# Editing a nanobody against a 4Fe-4S dicluster protein

Our target is a 4Fe-4S dicluster domain-containing protein from Coriobacteriia.

Target sequence: MDFIQLQVNYLDWESPVVQSRRNMEVARKHGKPVVIMEPARGGRLADLPAAVAAPLLEARPDLCQASWAYRFCYNQPGVLTVLSGMSTSDQVRQNVAEWREHGDAFSPKEQKALDAACKVLASVPTVPCTNCRYCVKDCPQQIAIPEIMNLLNLEVQTENTEFAKQHYSWQAAPGRASDCIQCGACEAMCPQSIDIIEQLEKAAEHFE

Starting nanobody, numbered sequentially along the chain: EVQLVESGGGLVQAGGSLRLSCVASGITISGRRMAWYRQPPGNERDWVATITADKIYYADSVKGRFTVSRDNAKNTLYLQMNSLEPEDTATYYCWDSKERIWGQGTLVTVSS

A model of the two together, with the target as the first chain:
């Protein structure tokens, strides 16, 4: 049987980079069953900022945050299975087995709570990088500017500097954010008018 | 209205010198991050040099031959180009970081 592996979770659902919702829609239109990756985004959806978690806790004070991430995935149509991370508690593991077998649809109150949490996530200011890469051509330090802009956005959206810092350490690009000589070559070429030098200073401070 | 107007381009033999000027209006250039770029015929625009409040940076291809300076009293940015080579042939542009504006450019042609 043909299947597609997709990164799907409620954090990435409307992400302009991951596009979980659009990719699920395309898979469904073509009749392709889906194996979901990153249901809790490396465990980050088990450790949400208080403002994001508040509507979830109000709706279901008996559920841990990770339960919402796995329930979201198992409620999507056409899902064969969900590849899980290792940070799942025994209670969640038991509930996941039940959800896989029997389903556990969100009530209207629960869906409203998840929508509220996602609205808080979406309200976080981000760097408007479109990954066009015009900035990379003339960078004398060969800094991977679009990748770093995406990591700054990830940090803000998850409120998790250590997760973004780990991904930063995995980059293979020759230049690091701290190697920036502030020449401005990148900013002149950026169609989105991003203050790239300022953002690289922030990335060096946060991730190095 | 903010404007940058470049001048001083022309035809020069290899090994020669030119000084380009960028006169600014509508802004005060003192302490601002400003830059010189160049666009060789048929090619993309390349970074040449940047001046900030306290430092000047040069592309490797021009280091040691080109010097950026500014005259705050005349509100003018300069590019002194020495030991010119045919590869320096380009239209040279002044750019202001804060307003994100370009001048119209001045053509430099270096003959062999």
């Amino acid at each position: 049987m043909d299947f597609i592996q997709l990164q799907v979770n409620y954090l990435d659902w409307e992400s302009p980079v991951v596009q979980s919702r659009r990719n699920m829609e395309v898979a469904r239109k073509h009749g392709k069953p889906v194996v979901i990756m990153e249901p809790a985004r490396g465990g980050r959806l088990a450790d949400l900022p208080a403002a994001v978690a508040a509507p979830l806790l109000e709706a279901r004070p008996d559920l841990c945050q990770a339960s919402w991430a796995y329930r979201f995935c198992y409620n999507q149509p056409g899902v064969l299975t969900v590849l899980s991370g290792m940070s799942t508690s025994d209670q969640v593991r038991q509930n996941v087995a039940e959800w896989r077998e029997h389903g556990d649809a969100f009530s209207p109150k629960e869906q409203k709570a998840l929508d509220a949490a996602c609205k808080v996530l979406a309200s976080v200011p981000t760097v408007p990088c479109t990954n066009c890469r015009y900035c990379v051509k003339d960078c004398p330090q060969q800094i991977a500017i679009p990748e770093i802009m995406n990591l700054l956005n990830l940090e803000v959206q998850t409120e998790n500097t250590e997760f973004a810092k780990q991904h930063y350490s995995w980059q293979a690009a020759p230049g690091r954010a701290s190697d920036c000589i502030q020449c401005g070559a990148c900013e002149a070429m950026c169609p989105q008018s991003i203050d790239i030098i300022e953002q690289l200073e922030k990335a060096a401070e946060h991730f190095e | 209205e903010v404007q940058l107007v470049e001048s001083g381009g022309g035809l020069v033999q290899a090994g020669g010198s030119l000084r380009l000027s960028c006169v600014a209006s509508g802004i005060t250039i003192s302490g601002r991050r400003m830059a010189w770029y160049r666009q060789p015929p048929g090619n993309e625009r390349d970074w040449v040099a940047t001046i900030t409040a306290d430092k000047i940076y040069y592309a490797d291809s021009v280091k040691g031959r080109f010097t950026v300076s500014r005259d705050n009293a005349k509100n003018t940015l300069y590019l002194q180009m020495n030991s010119l080579e045919p590869e320096d042939t380009a239209t040279y542009y002044c750019w202001d970081s804060k307003e994100r504006i370009w001048g119209q450019g001045t053509l430099v042609t270096v003959s062999s």

All the structures and binding outcomes we discuss are computed, not measured.

## T50A

Let's begin with T50A. It diminishes predicted binding relative to the starting nanobody, which stays as our template, the best design so far. T50, in the binder's CDR2, rests against C183 in a target loop and hydrogen-bonds to its backbone. Alanine has no hydroxyl and offers less surface, and the model can no longer place the binder reliably.

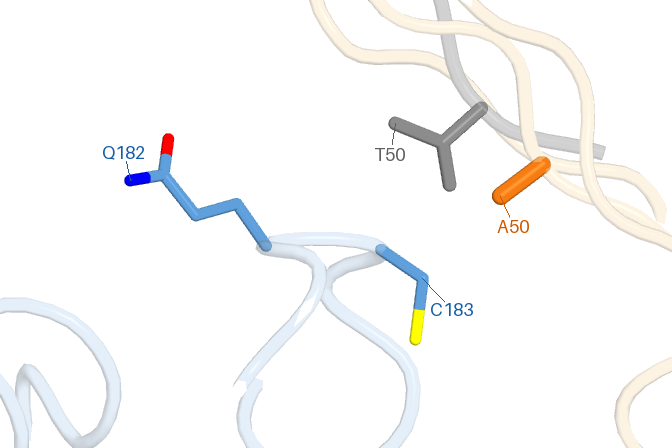
T50A beside target Q182 and C183, with the old side chain in gray, the new one in orange and the target's residues in blue. Throughout, dashed lines are the polar contacts of just the one model drawn; the discussion ignores those that don't recur across predictions.

## R100L

If we edit the template by R100L, we expect it to bind less strongly. This CDR3 arginine forms a salt bridge with target D195, hydrogen-bonds to the backbone of E187 and I194, and leans on S193. Leucine keeps some bulk but has neither charge nor side-chain donors, which probably explains why no dependable pose emerges.

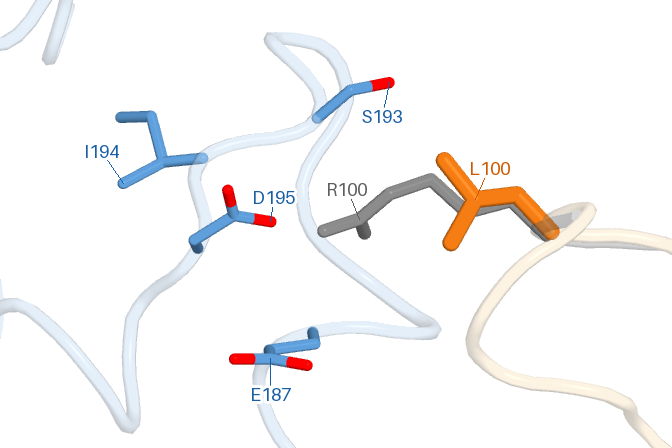
R100L, laid onto the template's pose, with target E187, S193, I194 and D195.

## T50I

The design containing T50I binds more loosely in the prediction. Isoleucine branches at the same carbon as threonine, but it is larger and cannot make the side-chain hydrogen bond to target C183. The pose is uncertain. Alongside alanine, this suggests that nonpolar surface, small or large, is no substitute for that hydroxyl.

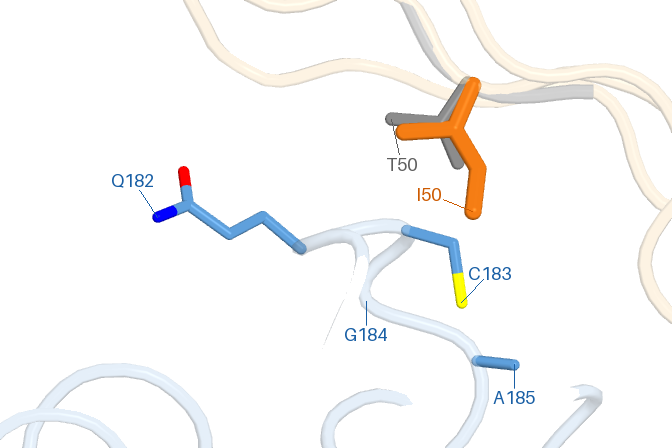
T50I, superposed on the template's pose, near target Q182, C183, G184 and A185.

## R33Y

Now consider R33Y. Predicted binding is diminished. R33, in the binder's CDR1, lies against I197 on a target helix. You might think an aromatic ring would suit an isoleucine neighbor, yet the model finds no convincing arrangement. Arginine's flexibility or charge may matter, but the contact with I197 doesn't explain the result.

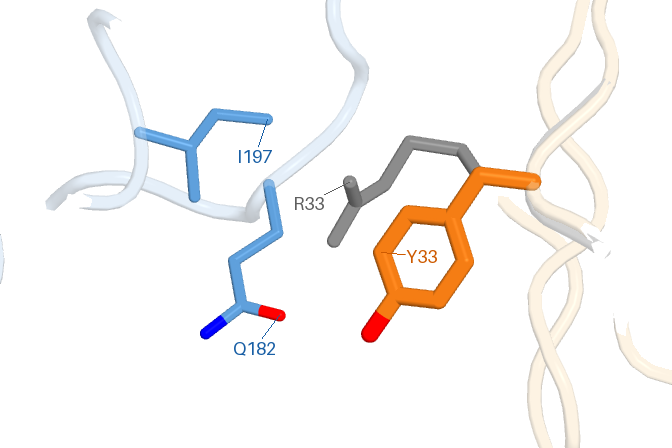
R33Y, laid onto the template's pose, with target Q182 and I197.

## R33K/T50Y/R100D

Edited by R33K/T50Y/R100D, the binder is expected to hold the target less strongly. Lysine keeps the charge near target I197, tyrosine moves the hydroxyl that met C183 to the end of a large ring, and aspartate puts a negative charge where arginine paired with D195. Repulsion and crowding are both plausible, but with an unresolved pose and simultaneous edits, we cannot divide the blame.

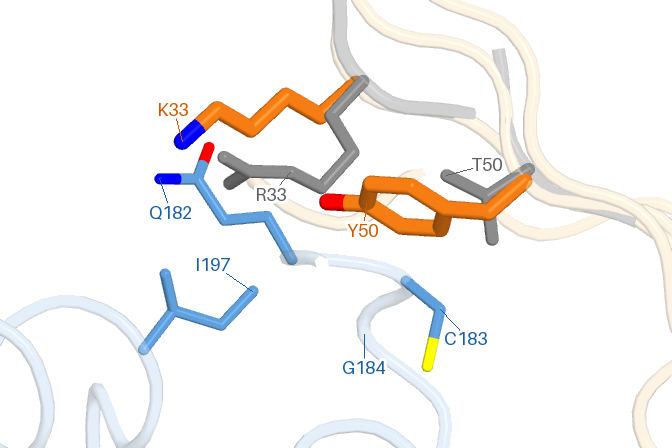
The R33K and T50Y edits, overlaid on the template's pose, with target Q182, C183, G184 and I197.

## W95M

The sequence containing W95M is predicted to bind more loosely. In the binder's CDR3, W95 lays its ring against E187 and A188 on a target helix. Methionine is hydrophobic too, but narrow and flexible, and the complex becomes uncertain. We can infer that this patch prefers a broad, rigid surface.

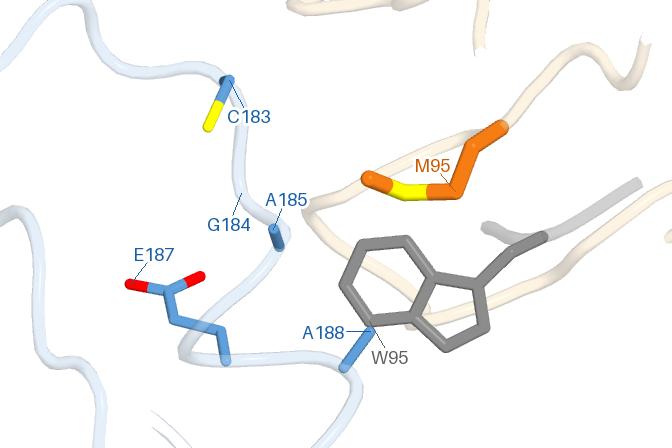
W95M with target C183, G184, A185, E187 and A188.

## Y57V/W95V/R100L

Here we examine Y57V/W95V/R100L, and computed binding is diminished. The binder's Y57, in CDR2, sits against target I181. The valines remove that ring and the one covering E187 and A188, while leucine gives up the salt bridge to D195. No reliable pose remains. R100L is already unfavorable alone, so we learn little about either valine.

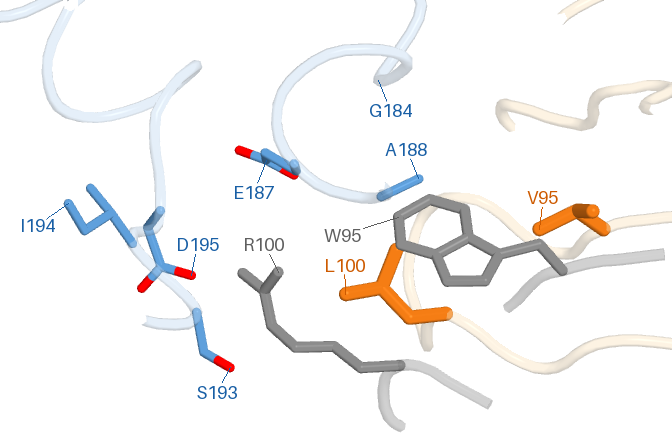
The R100L and W95V edits with target E187, A188, S193, I194 and D195.

## R33H/T50W/W95I

If we make R33H/T50W/W95I, the binder should, by the prediction, bind less strongly. Histidine shortens the side chain beside target I197, tryptophan puts a large ring where threonine met C183, and isoleucine offers less cover for E187 and A188. The model cannot settle on a complex, and any of these edits could be responsible.

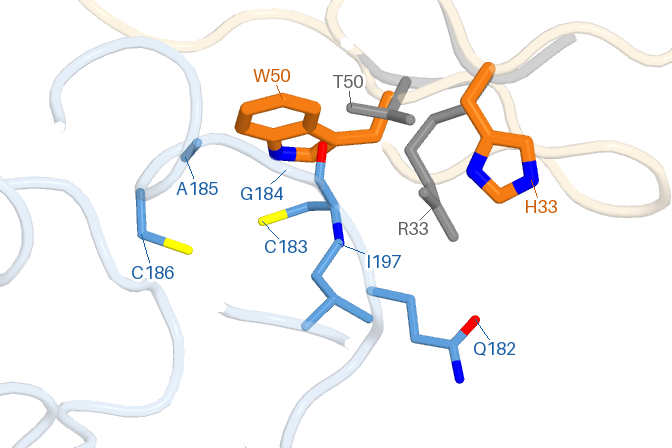
The T50W and R33H edits, superposed on the template's pose, near target Q182, C183, G184 and I197.

## R100Q

The design with R100Q binds the target more loosely in the model. Glutamine can still donate hydrogen bonds, as arginine does to the backbone of target E187 and I194, but it is shorter and cannot form a salt bridge with D195. The pose is doubtful, so polarity alone seems insufficient here.

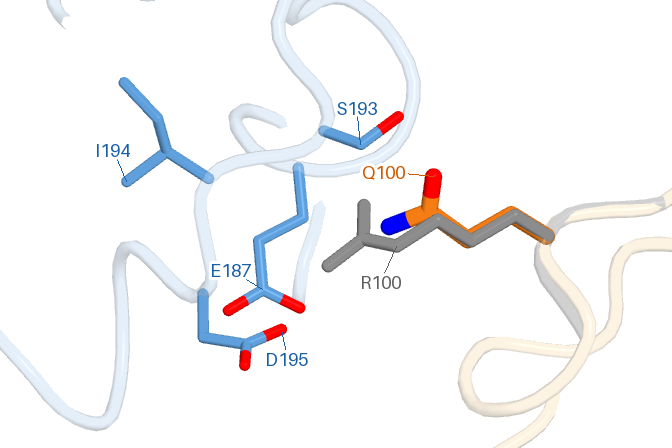
R100Q, laid onto the template's pose, with target E187, S193, I194 and D195.

## S97I

Take S97I next. Predicted binding is diminished. S97, in the binder's CDR3, only grazes target E187, so there is little direct contact to lose, yet the binder's placement becomes unreliable. Perhaps a branched, greasy side chain is a poor neighbor for a carboxylate. Our template is still the starting sequence.

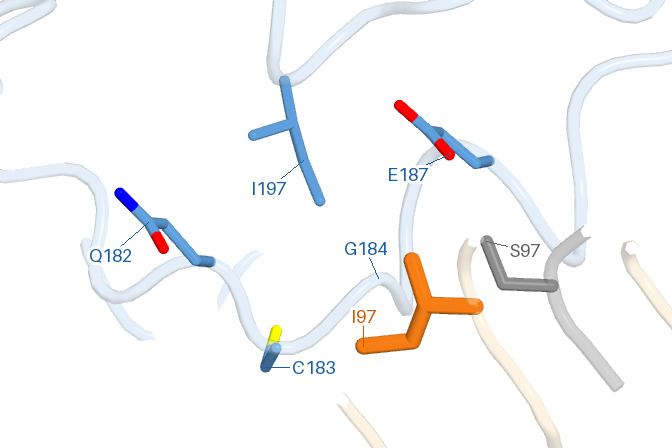
S97I with target Q182, C183, G184, E187 and I197.

## Y57H

If we edit the template by Y57H, we expect it to bind more strongly. Tyrosine simply rests against target I181. Histidine keeps that contact, adds a hydrogen bond to the I181 backbone and also touches C183, so its ring appears to fit this loop more closely. Elsewhere, the binder's framework E44 loses its salt bridge with target K137, but the design comes out ahead. We carry Y57H into the template.

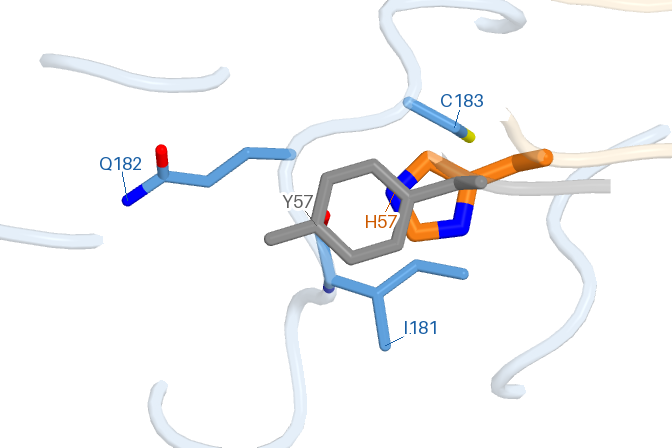
Y57H with target I181, Q182 and C183.

## W95R

The sequence containing W95R is predicted to bind far more loosely than this new template. Arginine could in principle pair with target E187, but no trustworthy pose shows it doing so. As with methionine, the likely cost is the broad ring over E187 and A188, and burying a charge against alanine may add to it. We keep tryptophan.

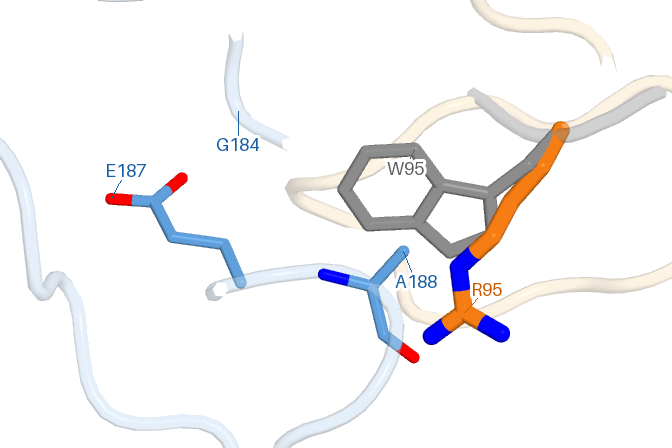
W95R, overlaid on the template's pose, with target G184, E187 and A188.

## S97K

Here we look at S97K. It enhances predicted binding. Where serine hardly reaches target E187, lysine lies along it and forms a salt bridge. Compare isoleucine, which adds bulk without charge: reach and a complementary charge are the likely advantage.

The neighbors adjust as well. The binder's R33 leaves target I197 and hydrogen-bonds to the C183 backbone, while H57 loses its hydrogen bond to target I181, and R100 its bond to the E187 backbone. S97K joins Y57H in the template.

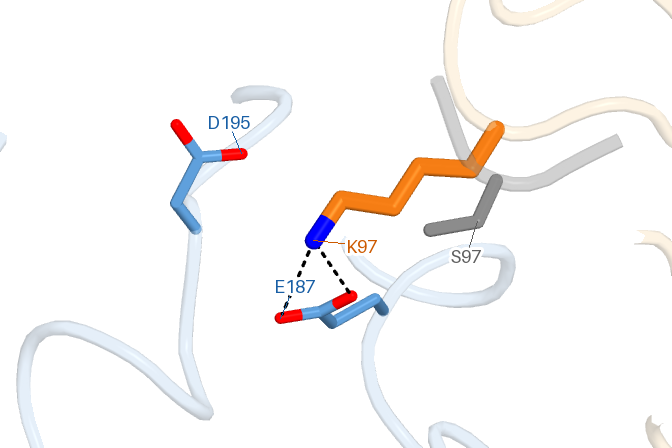
S97K with target E187 and D195.

## T50I/K97R/R100Q

With T50I/K97R/R100Q, we expect the binder to bind much less strongly. Arginine preserves the charge facing target E187, but isoleucine gives up the hydrogen bond to C183, and glutamine the salt bridge to D195. The pose is unresolved. T50I and R100Q are each unfavorable alone in the starting sequence, so we cannot judge K97R from this design.

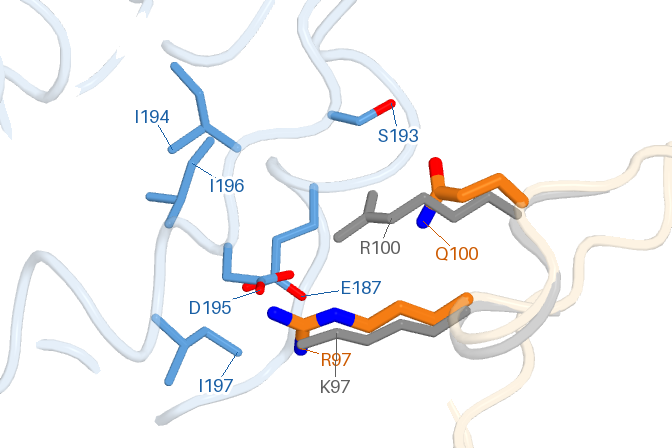
The R100Q and K97R edits, laid onto the template's pose, near target E187, S193, D195 and I197.

## R33I/T50K/R100N

The design containing R33I/T50K/R100N binds far more loosely in the prediction. In our template, R33 hydrogen-bonds to the backbone of target Q182 and C183, which an isoleucine side chain cannot do. Lysine replaces the compact threonine at C183 with a long, charged chain, and asparagine has no charge for D195. No credible complex is found, and the separate contributions are unknown.

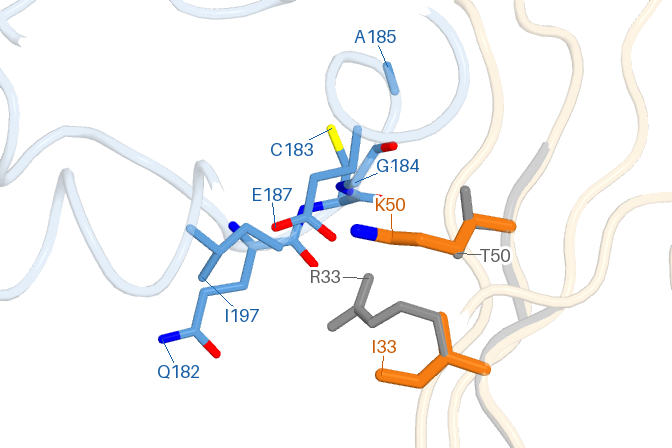
The T50K and R33I edits, superposed on the template's pose, with target Q182, C183, G184 and E187.

## R100G

Now we examine R100G, which greatly diminishes predicted binding. The template's R100 lies against target S193, hydrogen-bonds to its backbone and pairs with D195. Glycine removes the side chain altogether and may loosen CDR3, and the binder's position is left in doubt. Like leucine and glutamine, it points to a need for a long, positive side chain.

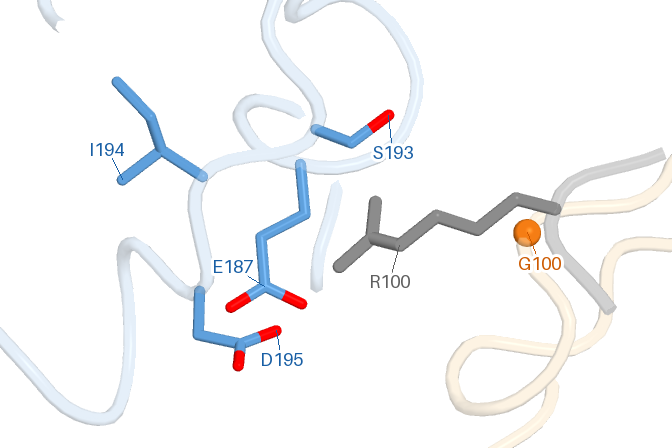
R100G with target E187, S193, I194 and D195.

## K55R

If we edit the template by K55R, it is expected to bind less strongly. K55, in the binder's CDR2, makes no lasting contact with the target, and arginine merely brushes target I181. The charge is unchanged, and these contacts don't explain the decline. The template stays as it is.

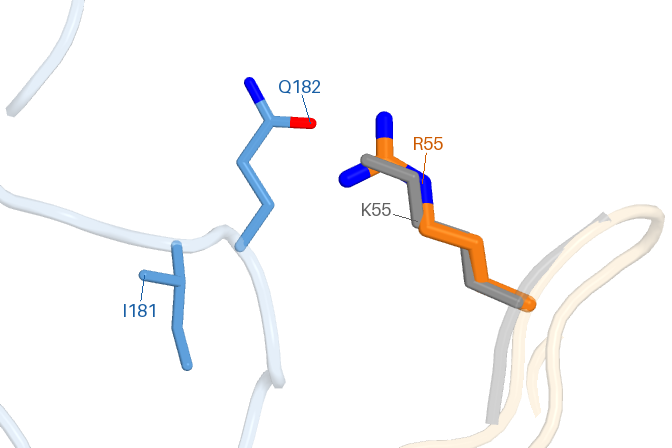
K55R with target I181 and Q182.

## K55R/I56L/H57F

The sequence containing K55R/I56L/H57F is predicted to bind more tightly. In this version of CDR2, R55 hydrogen-bonds to the backbone of target I181. The binder's L56, like the isoleucine before it, has no steady contact with the target. And where H57 touches C183, F57 spreads across target I181, Q182 and C183.

Remember that K55R alone is unfavorable on the same template, so the gain depends on at least one of its companions. Perhaps phenylalanine covers the loop better and helps position the arginine, but no design separates H57F from I56L. We carry all three forward.

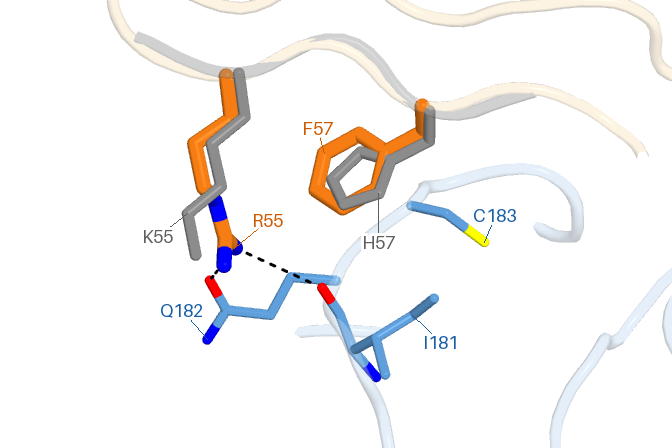
The H57F and K55R edits with target I181, Q182 and C183.

## What this target wants

That gives us our best design. It differs from the start by K55R/I56L/Y57F/S97K, is predicted to bind far better, and has a confidently modelled interface.

Final sequence: EVQLVESGGGLVQAGGSLRLSCVASGITISGRRMAWYRQPPGNERDWVATITADRLFYADSVKGRFTVSRDNAKNTLYLQMNSLEPEDTATYYCWDKKERIWGQGTLVTVSS

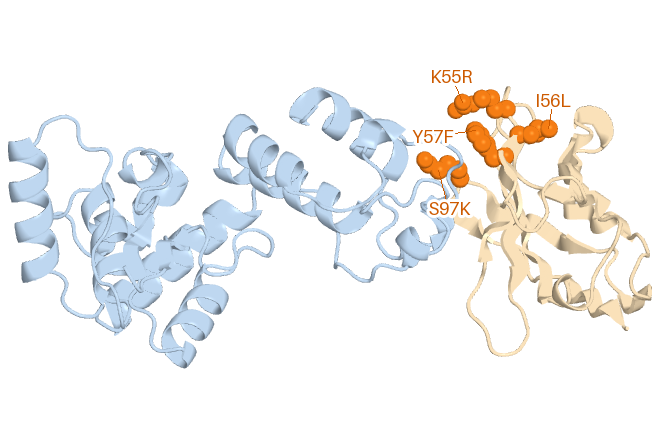
The final complex, with the target in pale blue, the binder in pale orange and the side chains that differ from the start as orange spheres.

So what do the predictions favor? Along the target's I181 to C183 loop, they favor backbone hydrogen bonds and close cover. The binder supplies a compact hydroxyl at T50, a long donor at R33 and a ring at position 57, where histidine improves on tyrosine and phenylalanine works together with R55 and L56.

At the target's acidic E187 and D195, they favor long, positive side chains. In the final model, the binder's K97 pairs with both, while R100 pairs with D195 and holds the S193 backbone. Next to these, W95 provides a broad aromatic face over target E187 and A188.

The unedited framework contributes too. Its Y37 hydrogen-bonds to the backbone of target G184 and A185, W47 lies against D138, C183 and A185, W102 meets A188, and R45 and D46 engage K137. No design tests their alternatives.

The predictions discourage losing the hydroxyl at binder position 50, the arginine at 33 or 100, or the tryptophan at 95, as well as placing isoleucine at 97 or introducing K55R alone. Above all, they favor adding charge where it can reach a partner while keeping the ring and the hydrogen bonds that appear to seat the binder.